User: The target is an SCP2 domain-containing protein.

Target sequence: MATIEEIKNALNNWAKMLENPEIAEEFEGYNKTMQFIFPDINLNLQLVFKDKTAKVVDGFNDKAEMSLKVNSDLFMGISTGDIDPMEAFMNGELKPKGDLADLEKLEIFMDID

Starting binder sequence: MTEEEKKEVLEEWIKILKKMIKFFKKIGLEKQAKETEKFLKEVEKNKDNFQYISPIVTLFIFVHMMILAVLNN

The two are predicted to dock like this:
């Protein structure tokens, strides 16, 4: 069972990736918000990209450029490898919004040497 | 987590990444398939550093599932 603390820890671990100055440099001028909507526990969180940093912020943002609506159990189950994300996608259990260009920028995080 | 549990989670992530590659190729998303193939190689190179690779793999999976869903709309 996923707790609010476990979810926030996962998002904070993503935000901490911008502490690498090589990654942070690639995010110059990228000022976007990705929000996460967990309806099963009535939780809204934001991953806010600004000034080559990222941080986790509580609450709903009706102007976020990207969003993912997903139940908390599914989010953490995918994160732990317990749930097949392709099945979640095919069942319509992942409900993202966002421009492709904004989402593709996030691929920079996965450039691991 | 025990070292055995970390190994199990990592193996499940590798299986998931392989499924993603196969699916992206099947539906003609060659760019995403190639990026996932490249990423899988890096994950395999970093199998011994779970603390480092763990958040990167999870972010990769979510970002690409979001991209897939946006493209399928």
């Amino acid at each position: 069972m996923a707790t609010i603390e476990e979810i926030k820890n996962a998002l904070n671990n993503w935000a901490k990736m911008l502490e690498n100055p090589e990654i942070a440099e690639e995010f110059e001028g990228y000022n976007k918000t990705m929000q996460f909507i967990f309806p099963d526990i009535n939780l809204n969180l934001q991953l806010v990209f600004k000034d080559k940093t990222a941080k986790v912020v509580d609450g709903f943002n009706d102007k976020a450029e990207m969003s993912l609506k997903v139940n908390s159990d599914l989010f953490m189950g995918i994160s732990t490898g317990d749930i097949d994300p392709m099945e979640a996608f095919m069942n319509g259990e992942l409900k993202p919004k966002g421009d492709l260009a904004d989402l593709e920028k996030l691929e920079i995080f996965m450039d691991i040497d | 987590m025990t070292e055995e549990e970390k190994k199990e989670v990592l193996e499940e992530w590798i299986k998931i990444l392989k499924k993603m590659i196969k699916f992206f190729k099947k539906i003609g998303l060659e760019k995403q398939a190639k990026e996932t193939e490249k990423f899988l190689k890096e994950v395999e190179k970093n199998k011994d550093n779970f603390q480092y690779i763990s958040p990167i793999v999870t972010l990769f999976i979510f970002v690409h599932m979001m991209i897939l869903a946006v493209l399928n709309n």

Reply: All structures and outcomes here are computed predictions, with no experimental check.

User: Does swapping the binder's tryptophan 13 to leucine and valine 57 to lysine improve binding, or is it a liability?

Reply: It's predicted to be a severe liability. Binder Trp13 originally hydrogen-bonds to the backbone of target Ser79, while Val57 has no stable contact. With both swaps, the binder cannot be placed reliably, so contacts cannot show which is responsible.

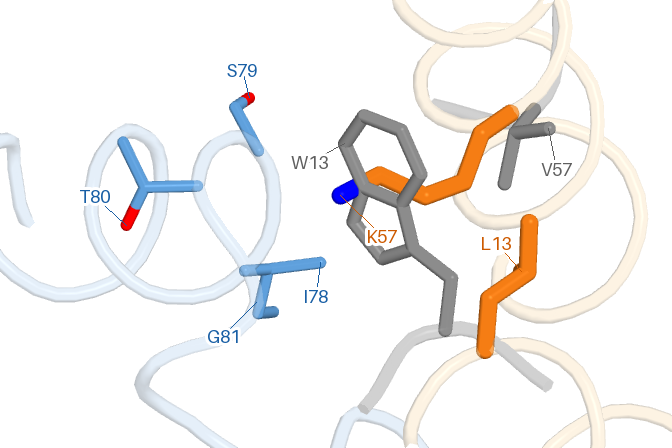
Tryptophan 13 to leucine and valine 57 to lysine, with old side chains gray, new ones orange, and target Ile78, Ser79, Thr80 and Gly81 blue. These views use one predicted model apiece and draw its polar contacts as dashes; the text counts only contacts that most of the models share.

User: Would you expect phenylalanine 62 to leucine to destabilise the complex?

Reply: Yes, it is likely much less stable. From the binder's third helix, Phe62 nestles among target Trp14, Leu68, Phe75 and Ile78. Leucine reaches only Leu68 and Phe75, and binder Thr58 loses its hydrogen bond to target Trp14. The aromatic ring probably fits this hydrophobic pocket better.

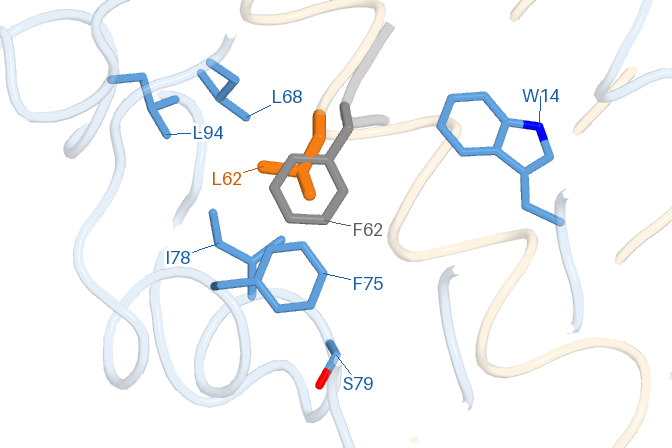
Phenylalanine 62 to leucine, with target Trp14, Leu68, Phe75 and Ile78.

User: Were the binder to carry glutamine 32 to tyrosine, how would it fare?

Reply: Likely better than the start, so this design becomes the running best. Gln32, in the binder's second helix, has no lasting partner on the target, whereas tyrosine hydrogen-bonds to target Glu104. Its longer, rigid side chain may hold a donor within reach of the carboxylate.

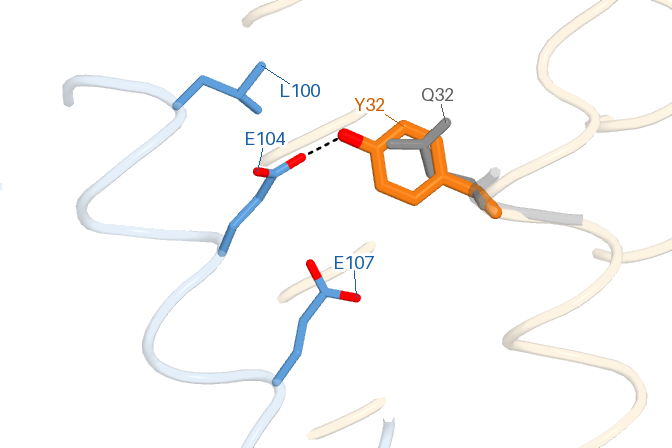
Glutamine 32 to tyrosine, with target Leu100, Glu104 and Glu107.

User: Does leucine 59 to phenylalanine help binding or hurt it?

Reply: Neither; it's predicted to be neutral, and leucine stays. At this third-helix position, both side chains lie against target Trp14, Met17 and Phe109. The ring trades target Met110 for Leu106, apparently an even exchange of hydrophobic contact.

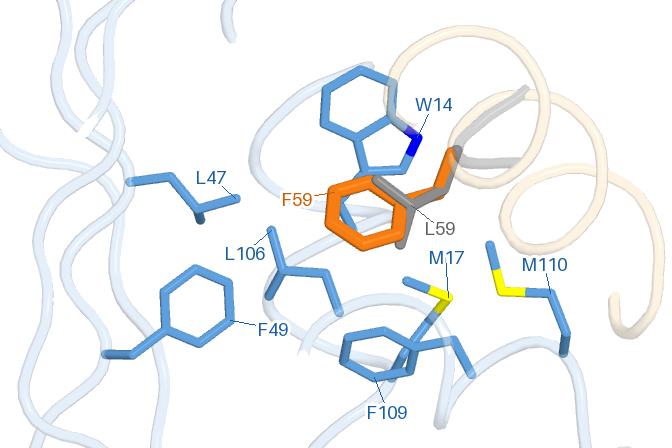
Leucine 59 to phenylalanine, with target Trp14, Met17, Leu106, Phe109 and Met110.

User: Would leucine 71 to isoleucine destabilise the complex?

Reply: No, stability likely stays the same. Near the binder's C-terminus, Leu71 only grazes target Leu100. Isoleucine sits more firmly against it, and binder Ile67 picks up target Glu104, but this brings no clear benefit and the swap is dropped.

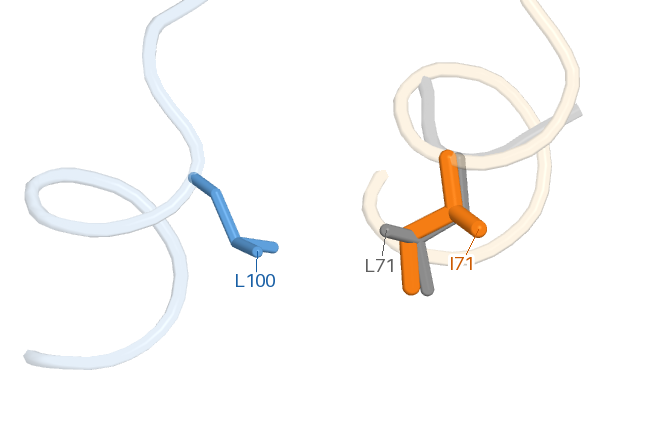
Leucine 71 to isoleucine, with target Leu100.

User: How would a design with tryptophan 13 to tyrosine compare with the running best?

Reply: Likely on par, so tryptophan remains. Tyrosine preserves the hydrogen bond from the binder's first helix to the backbone of target Ser79, while its packing shifts from Ser79 to Gly81. Either ring seems to suit this spot.

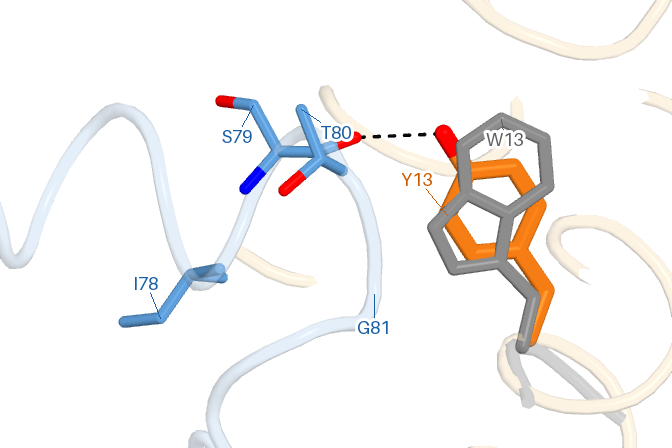
Tryptophan 13 to tyrosine, with target Ser79 and Gly81.

User: Do glutamate 12 to lysine and isoleucine 56 to arginine together improve binding, or are they a liability?

Reply: They improve predicted binding, and both join Tyr32 in the running best. Binder position 12 still touches target Gly81, and lysine adds a salt bridge to Asp82. In the binder's third helix, Arg56 keeps isoleucine's contact with target Met17 but loses Met110. Positive charge plausibly suits this acidic target, though neither swap can be credited alone.

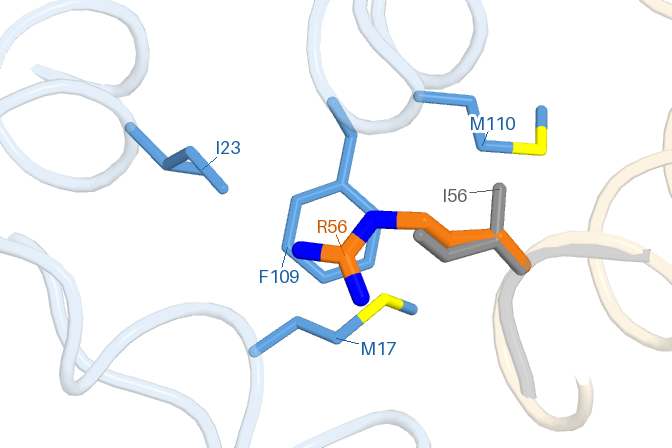
Isoleucine 56 to arginine, with target Met17, Ile23, Phe109 and Met110.

User: Would you expect threonine 58 to serine to destabilise the complex?

Reply: Yes, it is likely destabilised. Thr58, in the binder's third helix, hydrogen-bonds to target Trp14 and rests against both Trp14 and Ser79. Serine keeps the bond and the Ser79 contact but no longer packs against Trp14. Threonine's methyl group may help the local fit.

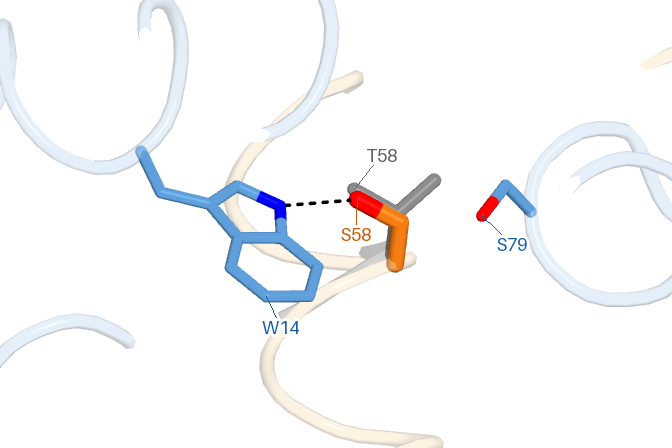
Threonine 58 to serine, with target Trp14 and Ser79.

User: And how would the binder fare with threonine 58 to phenylalanine?

Reply: Likely far worse than the running best. The ring touches target Ala10 and Phe75 as well as Trp14 and Ser79, but gives up the hydrogen bond. Taken with serine, this suggests the site prefers a compact, branched side chain with a hydroxyl. Threonine stays.

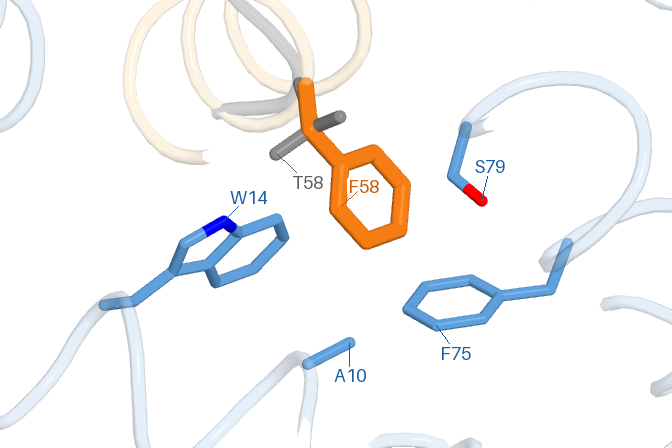
Threonine 58 to phenylalanine, with target Ala10, Trp14, Phe75 and Ser79.

User: Is tyrosine 32 to lysine, with isoleucine 61 to methionine, a gain or a liability?

Reply: Neither; predicted binding is about the same, and the pair is set aside. Binder Lys32 replaces the hydrogen bond to target Glu104 with a salt bridge to Glu107, while binder Lys31 loses its bridge to Glu104. In the binder's third helix, Met61 keeps target Pro85 and adds Ile78. Gains and losses may cancel.

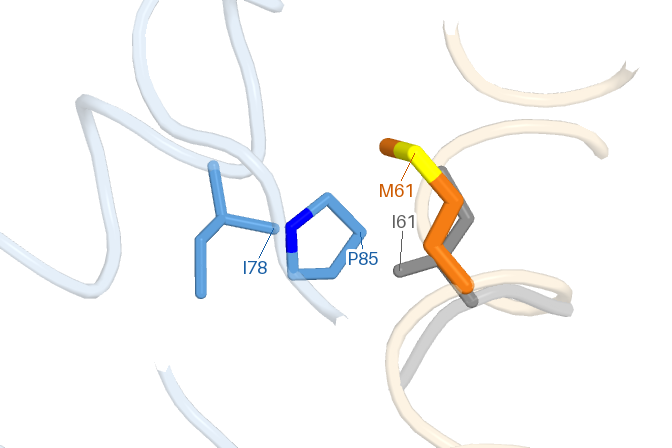
Isoleucine 61 to methionine, with target Ile78 and Pro85.

User: Would arginine 56 to glutamate plus valine 70 to lysine destabilise the complex?

Reply: Yes, likely by a large margin. Binder Glu56 still touches target Met17, but brings negative charge toward an acidic protein. Binder Val70 only brushes target Gly98, Leu100 and Leu103; lysine instead hydrogen-bonds to the Gly98 backbone. Binder Thr58 and Leu59 also lose some packing. Repulsion at 56 or a charge beside the leucines could be costly, but the effects cannot be separated.

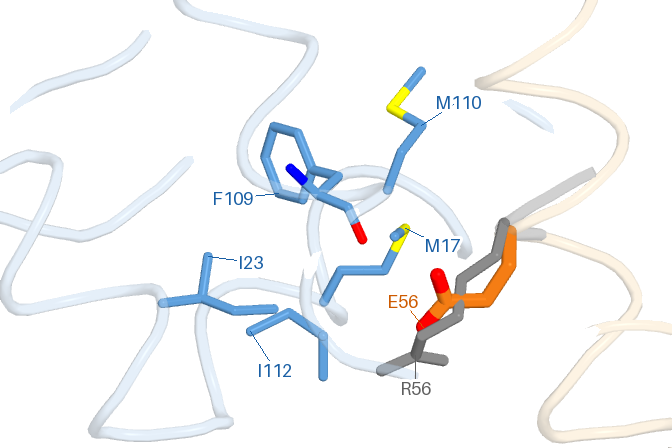
Arginine 56 to glutamate, with target Met17, Met110 and Ile112.

User: Were the binder to carry phenylalanine 23 to methionine and phenylalanine 62 to tyrosine, how would it do?

Reply: Likely worse than the running best. Binder Tyr62 retains the pocket contacts and adds a hydrogen bond to the backbone of target Phe75. In the binder's first helix, Met23 keeps target Met86 but loses Met90, and binder Met20 and Leu68 lose touch with Met86. Either the thinner packing or burial of a hydroxyl could be responsible.

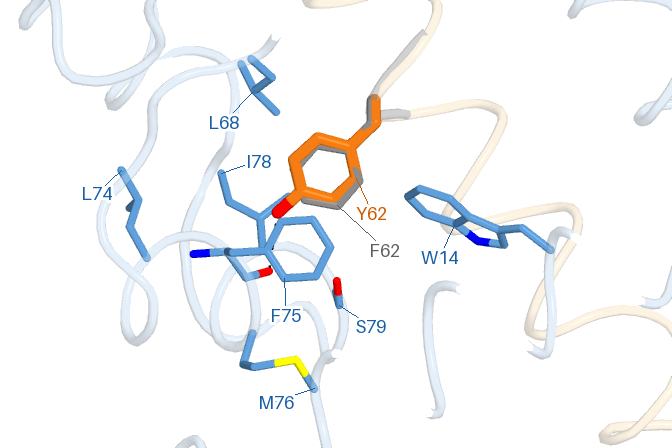
Phenylalanine 62 to tyrosine, with target Trp14, Leu68, Phe75 and Ile78.

User: Does tyrosine 32 to lysine with proline 55 to valine strengthen binding or weaken it?

Reply: The pair is predicted to weaken it. Binder Lys32 again pairs with target Glu107 as the bonds to Glu104 disappear. At the start of the binder's third helix, Val55 touches target Asn13, Trp14 and Met17 but lacks Pro55's backbone hydrogen bond to Trp14. Since Lys32 also appears in a neutral design, losing proline is the likelier cause, though it isn't isolated.

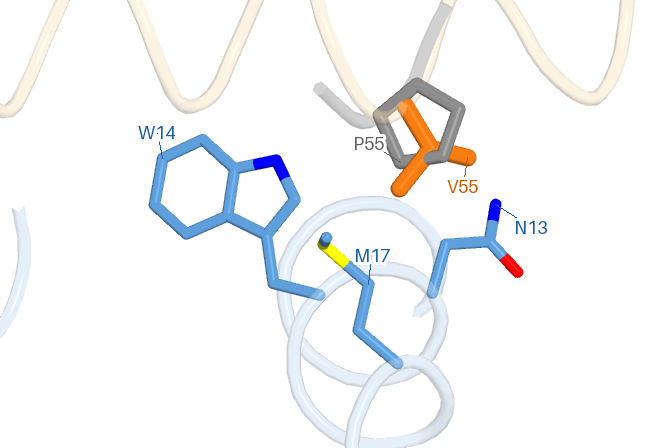
Proline 55 to valine, with target Asn13, Trp14 and Met17.

User: Would you expect alanine 69 to glycine to destabilise the complex?

Reply: No, it is likely stabilised, and this design becomes the running best. Late in the binder's third helix, Ala69 sits against target Phe89 and Pro96, which glycine hardly reaches. However, neighbouring binder Val70 now settles onto target Lys97, Gly98 and Leu103. Glycine usually costs helix stability, but removing the methyl may let this end seat more closely.

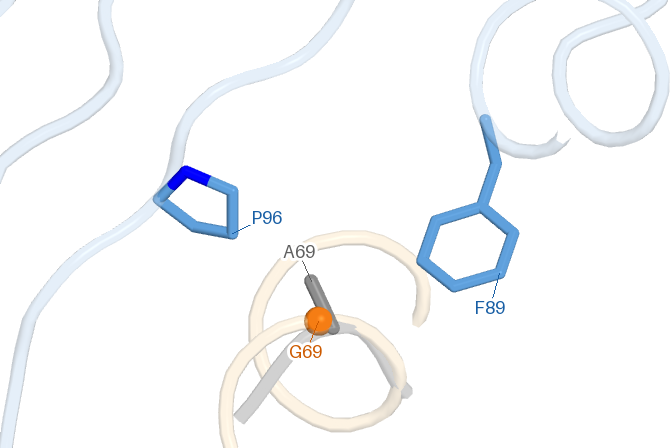
Alanine 69 to glycine, with target Phe89 and Pro96.

User: How would phenylalanine 62 to valine fare against that design?

Reply: Likely worse. Valine touches only target Trp14, giving up Leu68, Phe75 and Ile78, and binder Val70 slips off target Gly98. As with leucine, a smaller hydrophobic side chain seems unable to stand in for the ring.

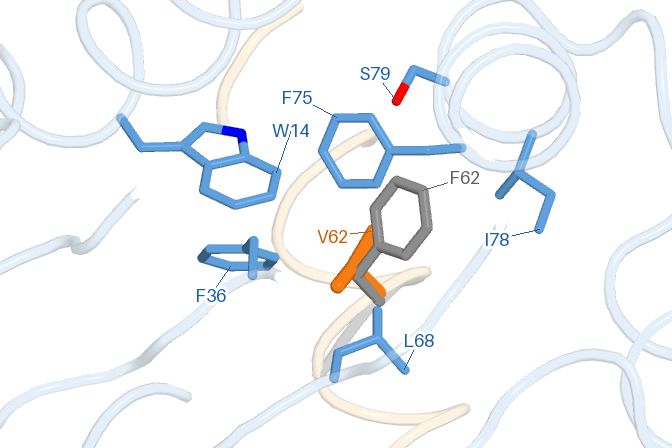
Phenylalanine 62 to valine, with target Trp14, Leu68, Phe75 and Ile78.

User: Do phenylalanine 60 to valine and phenylalanine 62 to glutamine improve binding, or are they a liability?

Reply: They're a major predicted liability, and the binder docks differently. Its position 60 moves from target Met110 to Met86. Its position 62 leaves the pocket for target Pro96 and Leu103, hydrogen-bonding to the Gly98 backbone. Losing both rings probably removes packing that sets the orientation.

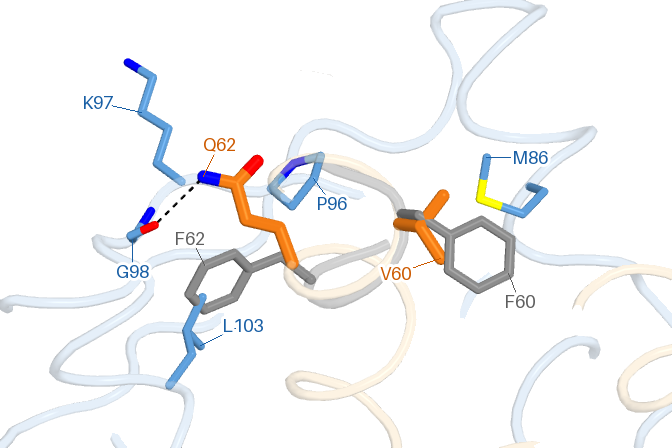
Phenylalanine 60 to valine and phenylalanine 62 to glutamine, with the old binder overlaid on the new pose beside target Met86, Pro96, Gly98 and Leu103.

User: Would lysine 12 to arginine make the complex less stable?

Reply: No, stability is likely unchanged, so lysine stays. Arginine keeps the contact with target Gly81 and the salt bridge to Asp82, adding packing against Asp82 and a hydrogen bond to the Thr80 backbone. The shared positive charge may matter more than these extras.

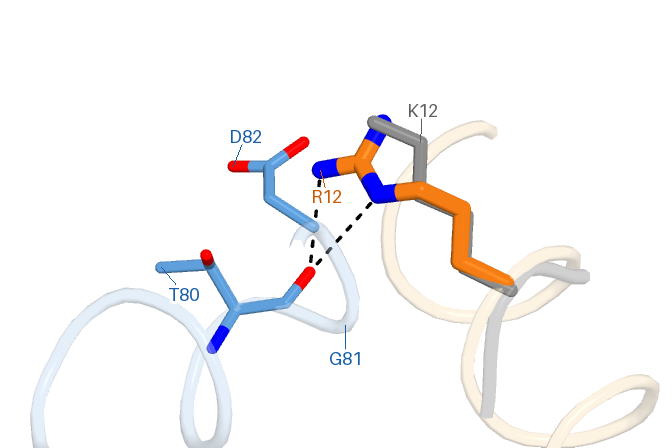
Lysine 12 to arginine, with target Thr80, Gly81 and Asp82.

User: Were the binder to carry arginine 56 to threonine and leucine 59 to phenylalanine, how would it fare?

Reply: Likely worse than the running best. Binder Thr56 touches target Ile112 instead of Met17, binder Phe59 again trades target Met110 for Leu106, and binder His64 loses a hydrogen bond to target Glu107. Phe59 alone is neutral in an earlier design, which points to losing arginine, although the swaps may interact.

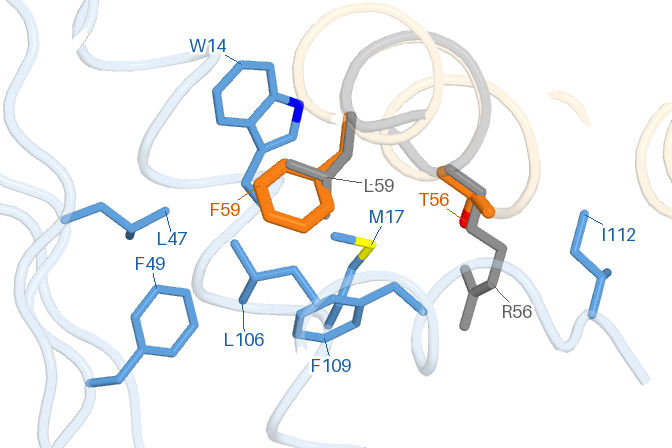
Arginine 56 to threonine and leucine 59 to phenylalanine, with target Trp14, Met17, Leu106, Phe109 and Ile112.

User: Does tryptophan 13 to leucine on its own help or hurt binding?

Reply: Neither; it's predicted to be neutral and isn't kept. Leucine loses the hydrogen bond to target Ser79 but touches Gly81, while binder Val9 meets target Thr80. That bond therefore looks dispensable. The large drop when this swap accompanies valine 57 to lysine probably reflects Lys57, perhaps through disturbed binder folding, though the surrounding sequence differs.

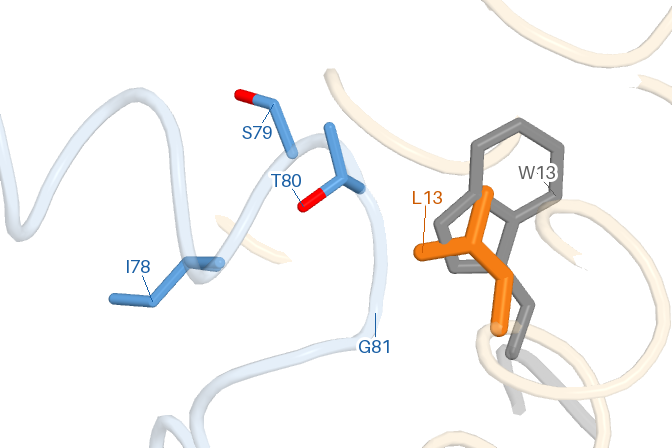
Tryptophan 13 to leucine, with target Ser79, Thr80 and Gly81.

User: Which design is best overall?

Reply: The one combining glutamate 12 to lysine, glutamine 32 to tyrosine, isoleucine 56 to arginine and alanine 69 to glycine. It is predicted to bind far better than the start, with a confidently modelled interface.

Its sequence: MTEEEKKEVLEKWIKILKKMIKFFKKIGLEKYAKETEKFLKEVEKNKDNFQYISPRVTLFIFVHMMILGVLNN

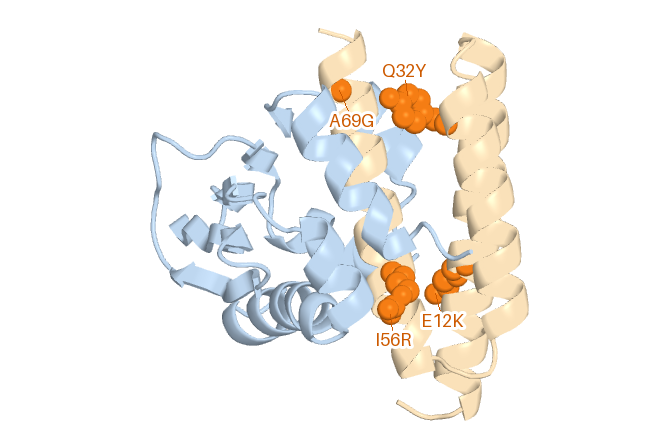
The whole final complex, with the target pale blue, the binder pale orange and side chains that differ from the start as orange spheres.

User: What does this target want from a binder?

Reply: The predictions favor a largely hydrophobic third helix, with binder Phe62 in the pocket formed by target Trp14, Leu68, Phe75 and Ile78. Around target Trp14, they favor threonine at binder position 58, probably proline at 55, and either leucine or phenylalanine at 59. Glycine is preferred to alanine at 69, apparently letting binder Val70 lie closer.

Around that core, they favor partners for the target's acidic residues: lysine or arginine at binder position 12 beside target Asp82, and tyrosine at 32 beside target Glu104. Arginine also appears useful at 56, though its gain is seen only alongside Lys12. Binder position 13 tolerates tyrosine or leucine, and 71 tolerates isoleucine.

They argue against smaller side chains at 62 and serine or phenylalanine at 58. Less certainly, because these come from paired swaps, they also disfavor polar groups at 62, glutamate or threonine at 56, and lysine at 57 or 70.